# Editing a minibinder against a Pseudomonadota chemotaxis protein

The target is a chemotaxis protein from Pseudomonadota, possibly a single domain of it, and the binder is a 94-residue miniprotein.

Target sequence: MKNHLWKIEWRDAMSVGIDEIDEDHKIFAGLINDLNEAIVERMDLEELKRLLDLIVDDAVQHFDHEERLFAQWHYPDAPVHALRHAEAIKDVLAIKARVENSDLQTEWIEGGMEIKDILINHLITEDMKYAKYYRDNLKGREATF

Starting design: GVIVKVADNVGIDVKKPVKIIRDYFEEKFGDGLIITIKKAKKMPAKPSDVFTHFKFILRVKDGDDIYLFLLDLYINKEDDEPFIPVYFNQKINN

A model of the two together, with the target as the first chain:
Amino acid sequence: MKNHLWKIEWRDAMSVGIDEIDEDHKIFAGLINDLNEAIVERMDLEELKRLLDLIVDDAVQHFDHEERLFAQWHYPDAPVHALRHAEAIKDVLAIKARVENSDLQTEWIEGGMEIKDILINHLITEDMKYAKYYRDNLKGREATF
Amino acid sequence: GVIVKVADNVGIDVKKPVKIIRDYFEEKFGDGLIITIKKAKKMPAKPSDVFTHFKFILRVKDGDDIYLFLLDLYINKEDDEPFIPVYFNQKINN
């Protein structure tokens, strides 16, 4: 078997049923996989920091995208979901600060797993809730012609 | 095929996960694996969650090679469809 530190494999079960958001999630998973590959390949600290910056920036942009949709939808749980976004970013930034003070591969492995857990669990748990709301209440009913 | 064993001190019901893990490893890595579930944890959940989430520590024997696996398993509460979005593995013998 080939060693894999962690590789996110997109599955249809991870879809929220909204193409633009699914694309955001695929890009986001790809960035996390790029960080994992860079850690395995023992890339230098500067490259690891750069990839981690990209992950944080993409997460912030993606969360912002979702919150704009929540406003359009008048999603009742938007305030609670925004709190989850803020908590996730805060936790990721704390881990980022910790690992960037280390050149030990083991510290980066552990930190990367923590970041992956925070961000992917948010997608699989919290984002599925608004997907259900959208499906039940907004129903993208175009194409009747 | 693939054989899945459960360590004596695994404190949760893993009957459904055992089948899922066996099928996943057989498809992804092929026949001849002997898998021991060393630890299993059912992750904390909210009633509104779409999926049940498990974390596993597996010992996987592939011929003479032994691997540690850390694996996330999600099972859809409505239709029982499972998926494993991510795993970690490391060879640990020698």

All structures and binding changes here are computed, and none is confirmed by measurement.

The starting design lays its fifth strand along the target's N-terminal loop, with backbone hydrogen bonds from binder P85 to target E9 and from binder N89 to target H4. Binder F29, L33, Y67 and F69 gather around target M1. On the target's helices, binder V50, F51 and Y74 cover the hydrophobic patch of I124 and M128. Salt bridges join binder K28, K46, K55 and D72 to target E9, E126, D117 and K116, respectively.

Each round edits the parent, meaning the best design so far, and is judged against it.

## Round 1: D49→S

Our model suggests that D49→S hinders recognition of the target. In the parent, this binder loop aspartate only grazes target T125 and K129, yet the serine variant cannot be placed reliably. The negative charge may matter near K129, although such light contacts explain little. The edit is dropped.

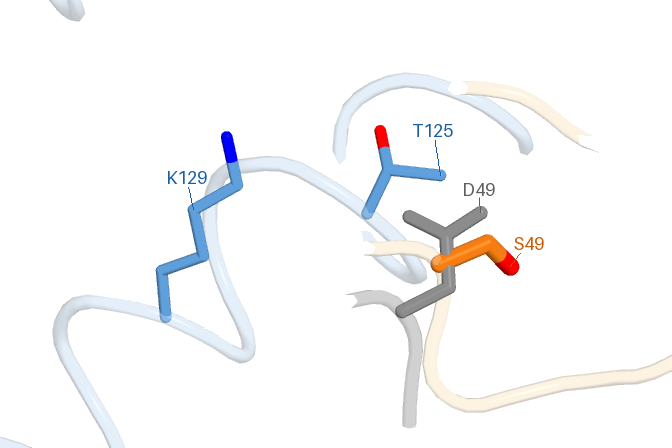
D49→S beside target T125 and K129, with the old side chain gray, the new one orange and target residues blue. Each close-up shows one of several predicted models, with close polar atoms joined by dashes; the description keeps to bonds found in a majority of the models.

## Round 2: Q90→R

Under Q90→R, the predicted interface is neither stronger nor weaker. Glutamine and arginine alike just brush target N3 from the binder's fifth strand, so the added charge appears to find no partner. The parent stays.

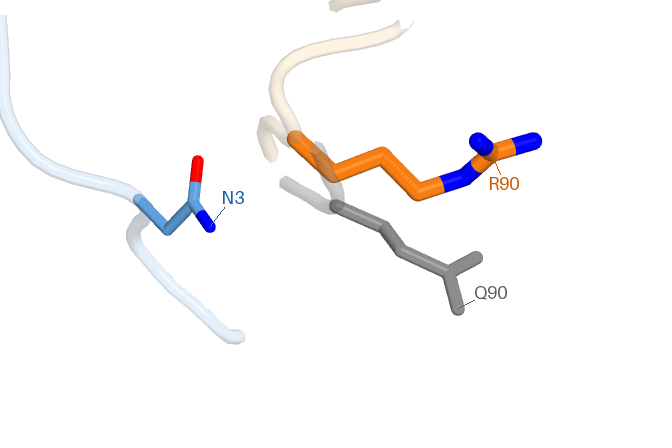
Q90→R near target N3.

## Round 3: K55→H

In the K55→H variant, predicted recognition is poorer. Binder K55, on strand 3, forms a salt bridge with target D117 while lying near the positive target K116. Histidine is shorter and mostly neutral, so it probably cannot keep that bridge, but the variant yields no trustworthy pose to inspect. K55 is retained.

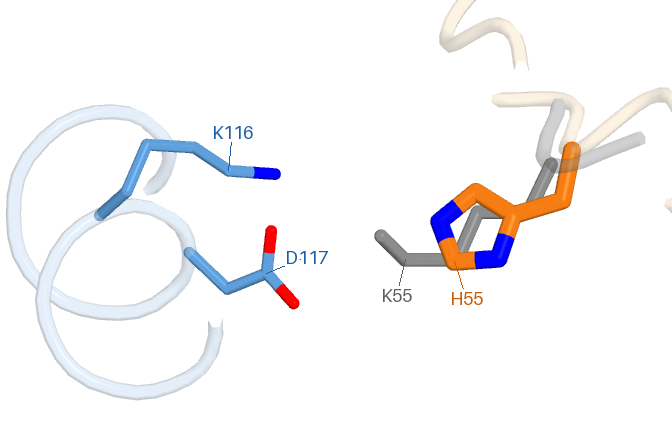
K55→H with target K116 and D117.

## Round 4: S48→D and V86→F

With S48→D and V86→F, the modelled complex strengthens. In the binder loop, D48 turns a hydrogen bond with target K129 into a salt bridge. On strand 5, V86 touches target W6, I8 and K116, whereas the larger F86 lies against I8, K116 and I120. Binder F88 also reaches target I109 and M113, and binder N89 adds a backbone bond to target L5.

Charge pairing and fuller hydrophobic packing are both plausible gains, and this round cannot separate them. Both edits carry forward.

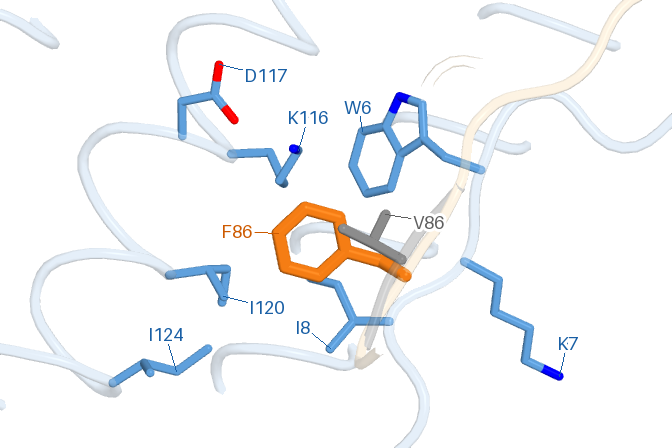
V86→F among target W6, I8, K116 and I120.

## Round 5: Y74→W and P82→Q

Against the target, the form with Y74→W and P82→Q is predicted to perform better than the parent. On binder strand 4, tryptophan trades the tyrosine's hydrogen bond to target N121 for packing against it, and still covers target I124. On strand 5, P82 has no lasting contact, but Q82 rests on target A13 and hydrogen-bonds to its backbone.

Nearby, binder F83 leaves target A13 and gains a backbone bond to target R11, while binder I84 settles onto target A13 and M14. Releasing the proline may help the strand follow the target. Binder K55 loses its bridge to target D117, so that pairing seems dispensable here. Both edits are kept.

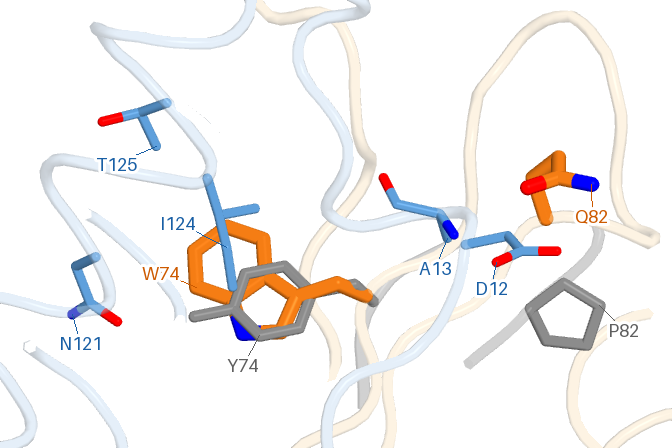
Y74→W and P82→Q with target A13, N121 and I124.

## Round 6: K28→I and F86→N

Our model suggests that K28→I with F86→N leaves recognition about unchanged. Binder helix 1 loses its salt bridge to target E9. N86 gives up the ring's packing against target I8, I120 and I124, but hydrogen-bonds to target K116 and the backbone of K7. These bonds may offset the losses, which suggests that position 86 need not be aromatic. The parent stays.

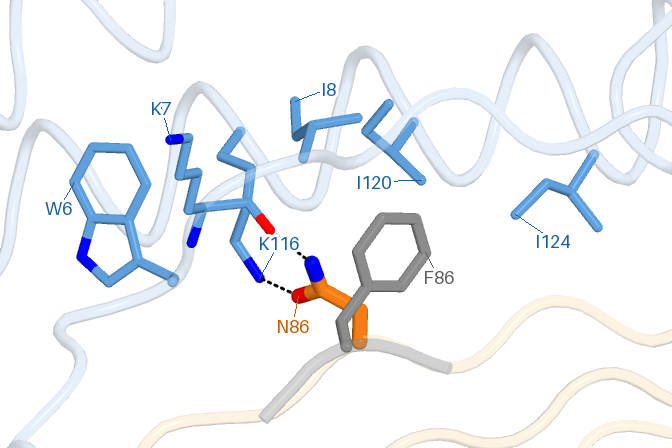
F86→N with target K7, I8, K116, I120 and I124.

## Round 7: D48→S and F86→S

Under D48→S and F86→S, the interface is expected to weaken. Both binder D48 and its neighbour D49 lose salt bridges to target K129. S86 hydrogen-bonds to target K116, but offers neither the phenylalanine's packing nor the asparagine's bond to the target backbone. Either site could account for the decline, and a new bond from binder Y24 to target E9 does not rescue it. Neither edit is kept.

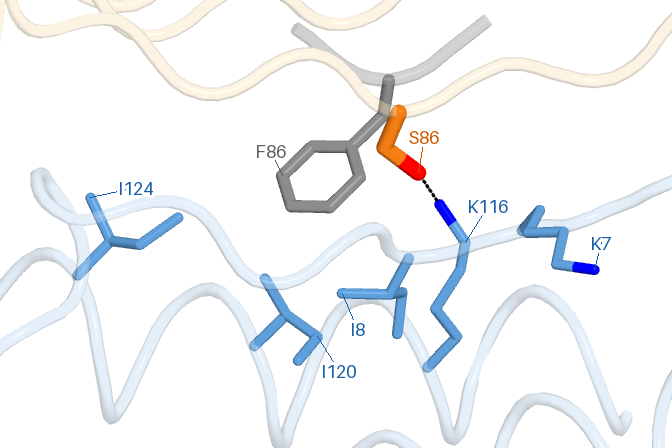
F86→S with target I8, K116, I120 and I124.

## Round 8: Y24→N and F88→A

In the variant with Y24→N and F88→A, predicted recognition is intact. Binder Y24, on helix 1, only skims target E9 and R11, and asparagine still skims R11. Alanine at 88 replaces the ring's contact with target L5 by faint contacts with H4, L5 and W6. Neither ring seems to bear much load in this parent, which remains in place.

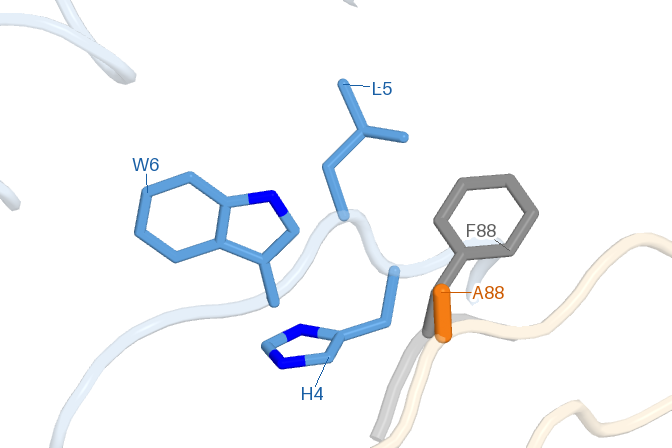
F88→A beside target H4, L5 and W6.

## Round 9: F29→Y and W74→V

With F29→Y and W74→V, the modelled complex weakens sharply. Binder residue 29 lies against target M1 with either ring. V74 still touches target I124 but no longer reaches N121, and binder I84 also loses I124. Thinner coverage of this helix is the likelier cause, though the hydroxyl added at 29 could contribute. Both edits are dropped.

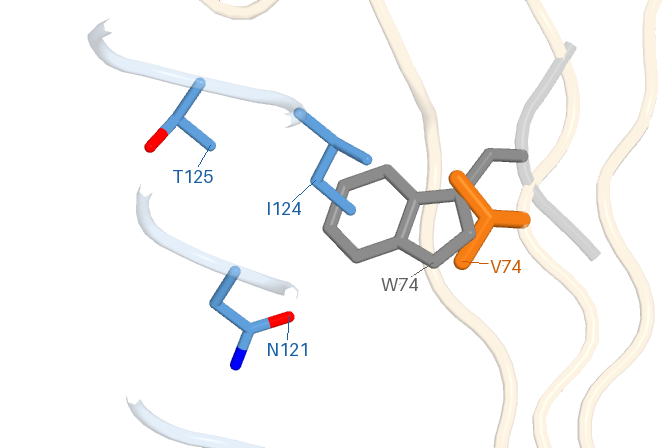
W74→V with target N121, I124 and T125.

## Round 10: V60→P and Q82→F

Against the target, the form with V60→P and Q82→F is predicted to perform far worse than the parent, and it has no dependable pose. Binder V60 is only marginally in touch with target M1, but proline there removes a backbone NH and could disrupt strand 3. Phenylalanine at 82 cannot make the glutamine's side-chain bond to target A13. The two effects cannot be separated, and the parent stays.

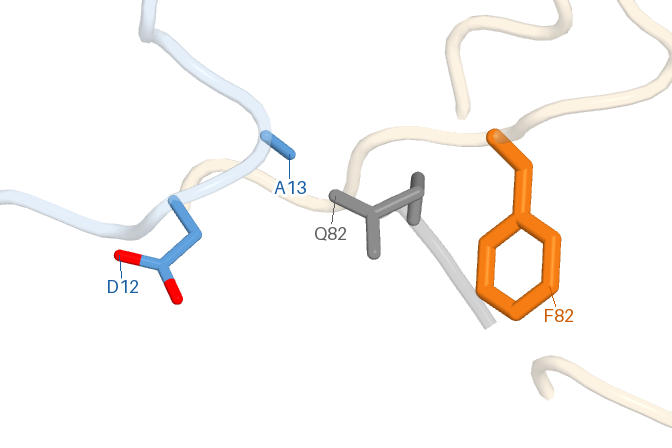
Q82→F near target D12 and A13, with the variant laid onto the parent's pose.

## Round 11: N89→P

Our model suggests that N89→P enhances recognition of the target. The binder asparagine's hydrogen bonds to the backbone of target K2 and H4 go, but the backbone-to-backbone bond with H4 survives, and proline nestles against target H4 and L5. Binder F88 gains target H4 and I109, and binder Y24 bonds to target E9, while binder D49 loses its bridge to target K129.

Proline may hold this part of strand 5 in a shape that suits the target loop. The edit carries forward.

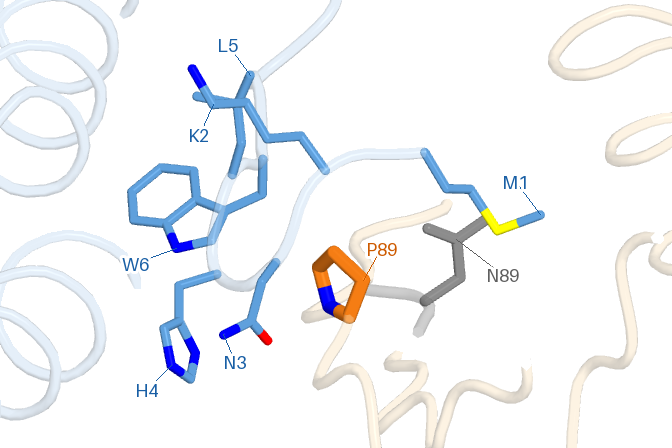
N89→P along target K2, N3, H4 and L5.

## Round 12: F83→Y and P85→E

Under F83→Y and P85→E, the interface is expected to become much weaker. In the parent, both binder residues lie against target R11, and F83 also bonds to it through the backbone. No reliable pose emerges for the variant. Glutamate might seem a good partner for arginine, but it removes proline's backbone constraint and puts a charge near target E9. The tyrosine hydroxyl may also fit poorly. Both edits are dropped.

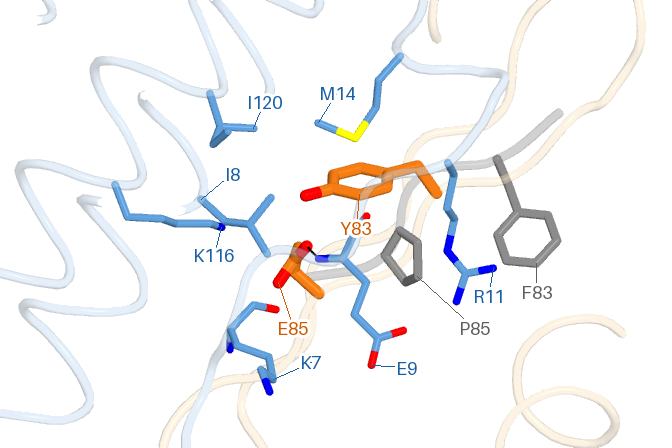
F83→Y and P85→E with target I8, E9, R11 and M14.

## Round 13: P85→F and P89→R

In the variant with P85→F and P89→R, predicted recognition is far poorer. Binder F85 keeps only a glancing contact with target R11. R89 spreads along target M1 through H4 and bonds to the K2 backbone, but its backbone pairing moves from target H4 to L5. Binder F88 loses target H4, and binder W74 loses target N121.

Salt bridges return at binder D49 and K55 without saving the design. Removing both prolines may disturb how the strand lines up with the target. The parent stays.

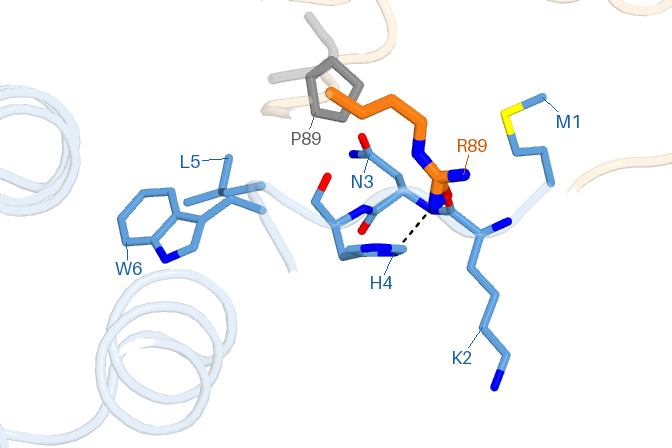
P89→R along target M1 through W6.

## Round 14: Q82→S

Owing to Q82→S, the modelled complex weakens. Serine appears too short to reach target A13, and both the hydrogen bond and the packing disappear. Binder F51 and I84 also lose A13, and binder F83 loses its backbone bond to target R11, despite new salt bridges from binder K46 and D49. This lone edit suggests that the glutamine side chain itself anchors this end of the strand. Q82 is retained.

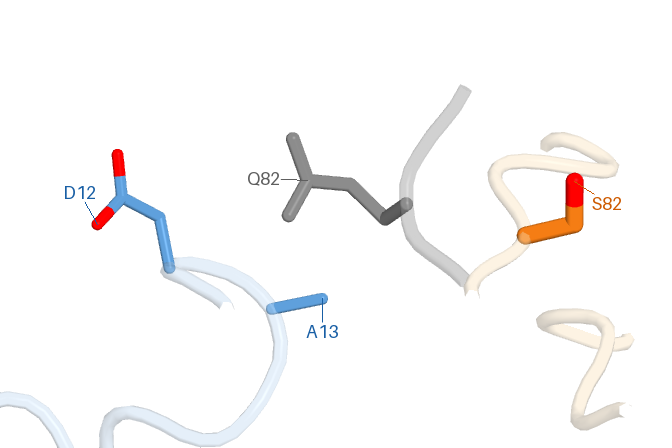
Q82→S near target D12 and A13.

## Round 15: D72→E and F88→H

Against the target, the form with D72→E and F88→H is predicted to perform better than the parent. On binder strand 4, glutamate keeps the aspartate's salt bridge to target K116 and remains near the negative target D117. H88 preserves the ring contacts with target H4, W6 and M113, loses I109 and adds a hydrogen bond to H4. Binder W74 slips off target N121.

The new bond may help, as may the glutamate's longer reach, but neither edit is tested alone. Both carry forward.

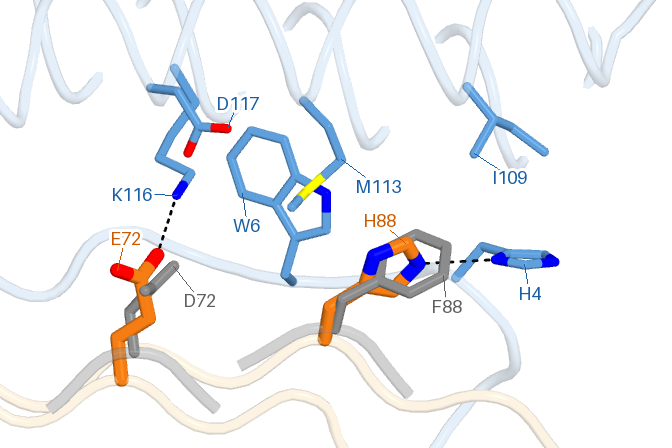
F88→H and D72→E with target H4, W6, M113, K116 and D117.

## Round 16: V60→T and F86→P

Our model suggests that V60→T with F86→P severely hinders recognition, and it cannot settle on a pose. In the parent, binder V60 touches target M1, and binder F86 fits among target W6, I8, M113 and K116. Threonine adds polarity beside the methionine. Proline supplies neither a large ring nor a hydrogen-bond donor, and may distort the middle of strand 5. Both edits are dropped.

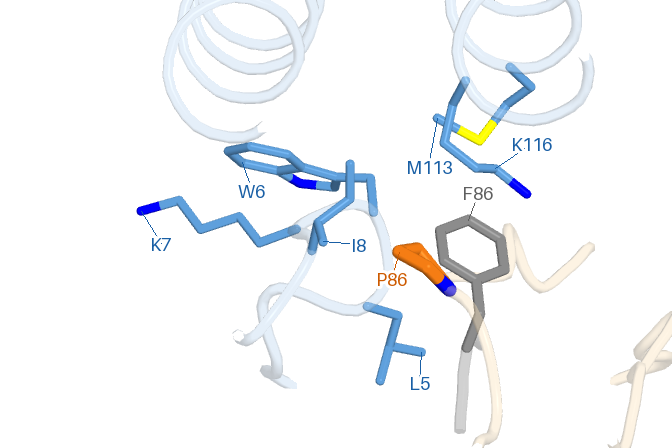
F86→P among target W6, I8, M113 and K116.

## Round 17: L33→F and L70→V

Under L33→F and L70→V, the predicted interface becomes weaker. Binder loop residue L33 touches target M1, but the bulkier phenylalanine does not. Binder D62 loses M1 too, and binder Y67 and H88 lose their hydrogen bonds to target M1 and H4. The methionine seems to shift, as it now meets binder P89. Position 70 on strand 4 stays clear of the target, so any effect there is probably indirect. The parent stays.

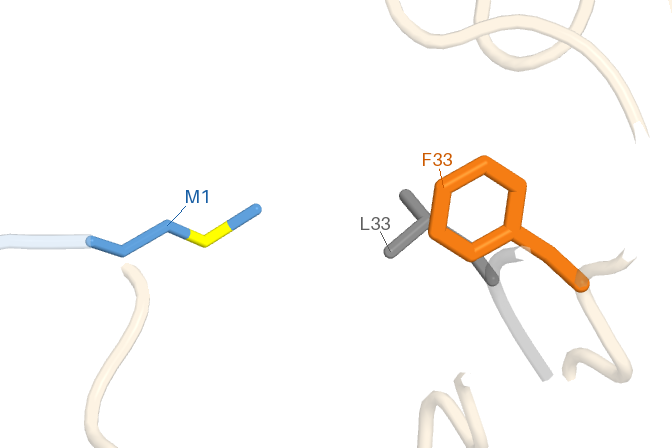
L33→F near target M1.

## Round 18: D49→N and Y87→F

In the variant with D49→N and Y87→F, predicted recognition is poorer. Binder N49 gains a hydrogen bond to target K129 but lacks the charge, and binder residue 87 only grazes target W6 with either ring. Farther away, binder F29 and L33 lose target M1, and binder Y24 loses its bond to target E9. The local contacts do not explain this, though the result echoes the earlier removal of charge at 49. Neither edit is kept.

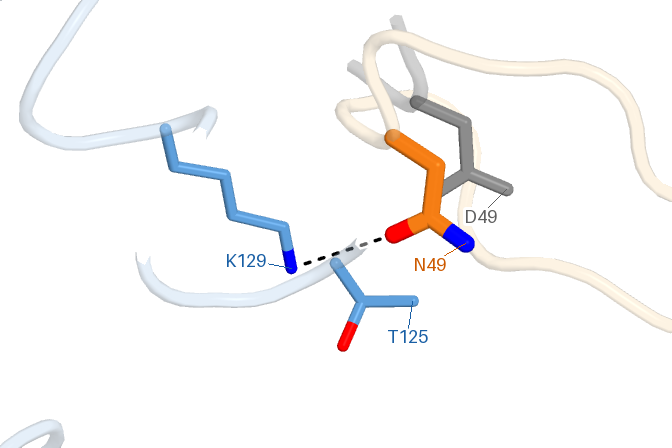
D49→N beside target T125 and K129.

## The final design

The best design comes from round 15 and carries S48→D, D72→E, Y74→W, P82→Q, V86→F, F88→H and N89→P. It is predicted to bind far better than the start, with a confidently modelled interface.

Final design: GVIVKVADNVGIDVKKPVKIIRDYFEEKFGDGLIITIKKAKKMPAKPDDVFTHFKFILRVKDGDDIYLFLLELWINKEDDEQFIPFYHPQKINN

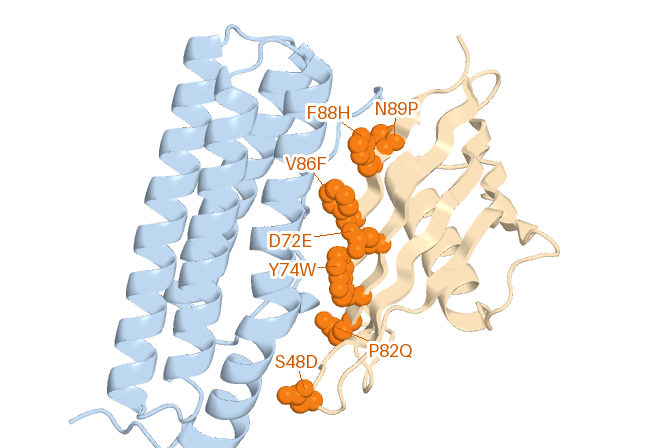
The whole final complex, with the target pale blue, the binder pale orange and side chains that differ from the start as orange spheres.

## What this target wants from a binder

The predictions favor a strand that follows the target's N-terminal segment from A13 back to N3, held by backbone bonds at R11, H4 and N3. On the binder, glutamine at 82 reaches target A13, and proline at 89 fits against target H4 and L5. These two preferences have the support of single edits. Evidence from paired edits favors keeping F83 and P85 against target R11. Position 86 suits phenylalanine, with hydrogen-bonding asparagine a possible alternative, and histidine suits the more tolerant position 88.

On the target's helices, the models favor hydrophobic cover of I124 and M128, including a large aromatic at binder position 74. Acidic side chains suit binder positions 48 and 49 near target K129, and position 72 near target K116. Binder K55 is best left in place, although its salt bridge comes and goes. Target M1 is best enclosed by the existing cluster of binder F29, L33, V60, Y67 and F69.

The predictions argue against shortening binder 82 or neutralizing 49. Less certainly, since these changes come in pairs, they disfavor shrinking 74, enlarging 33, replacing P85, and placing proline at 60 or 86. Extra salt bridges do not appear to compensate when the strand loses its fit against the target.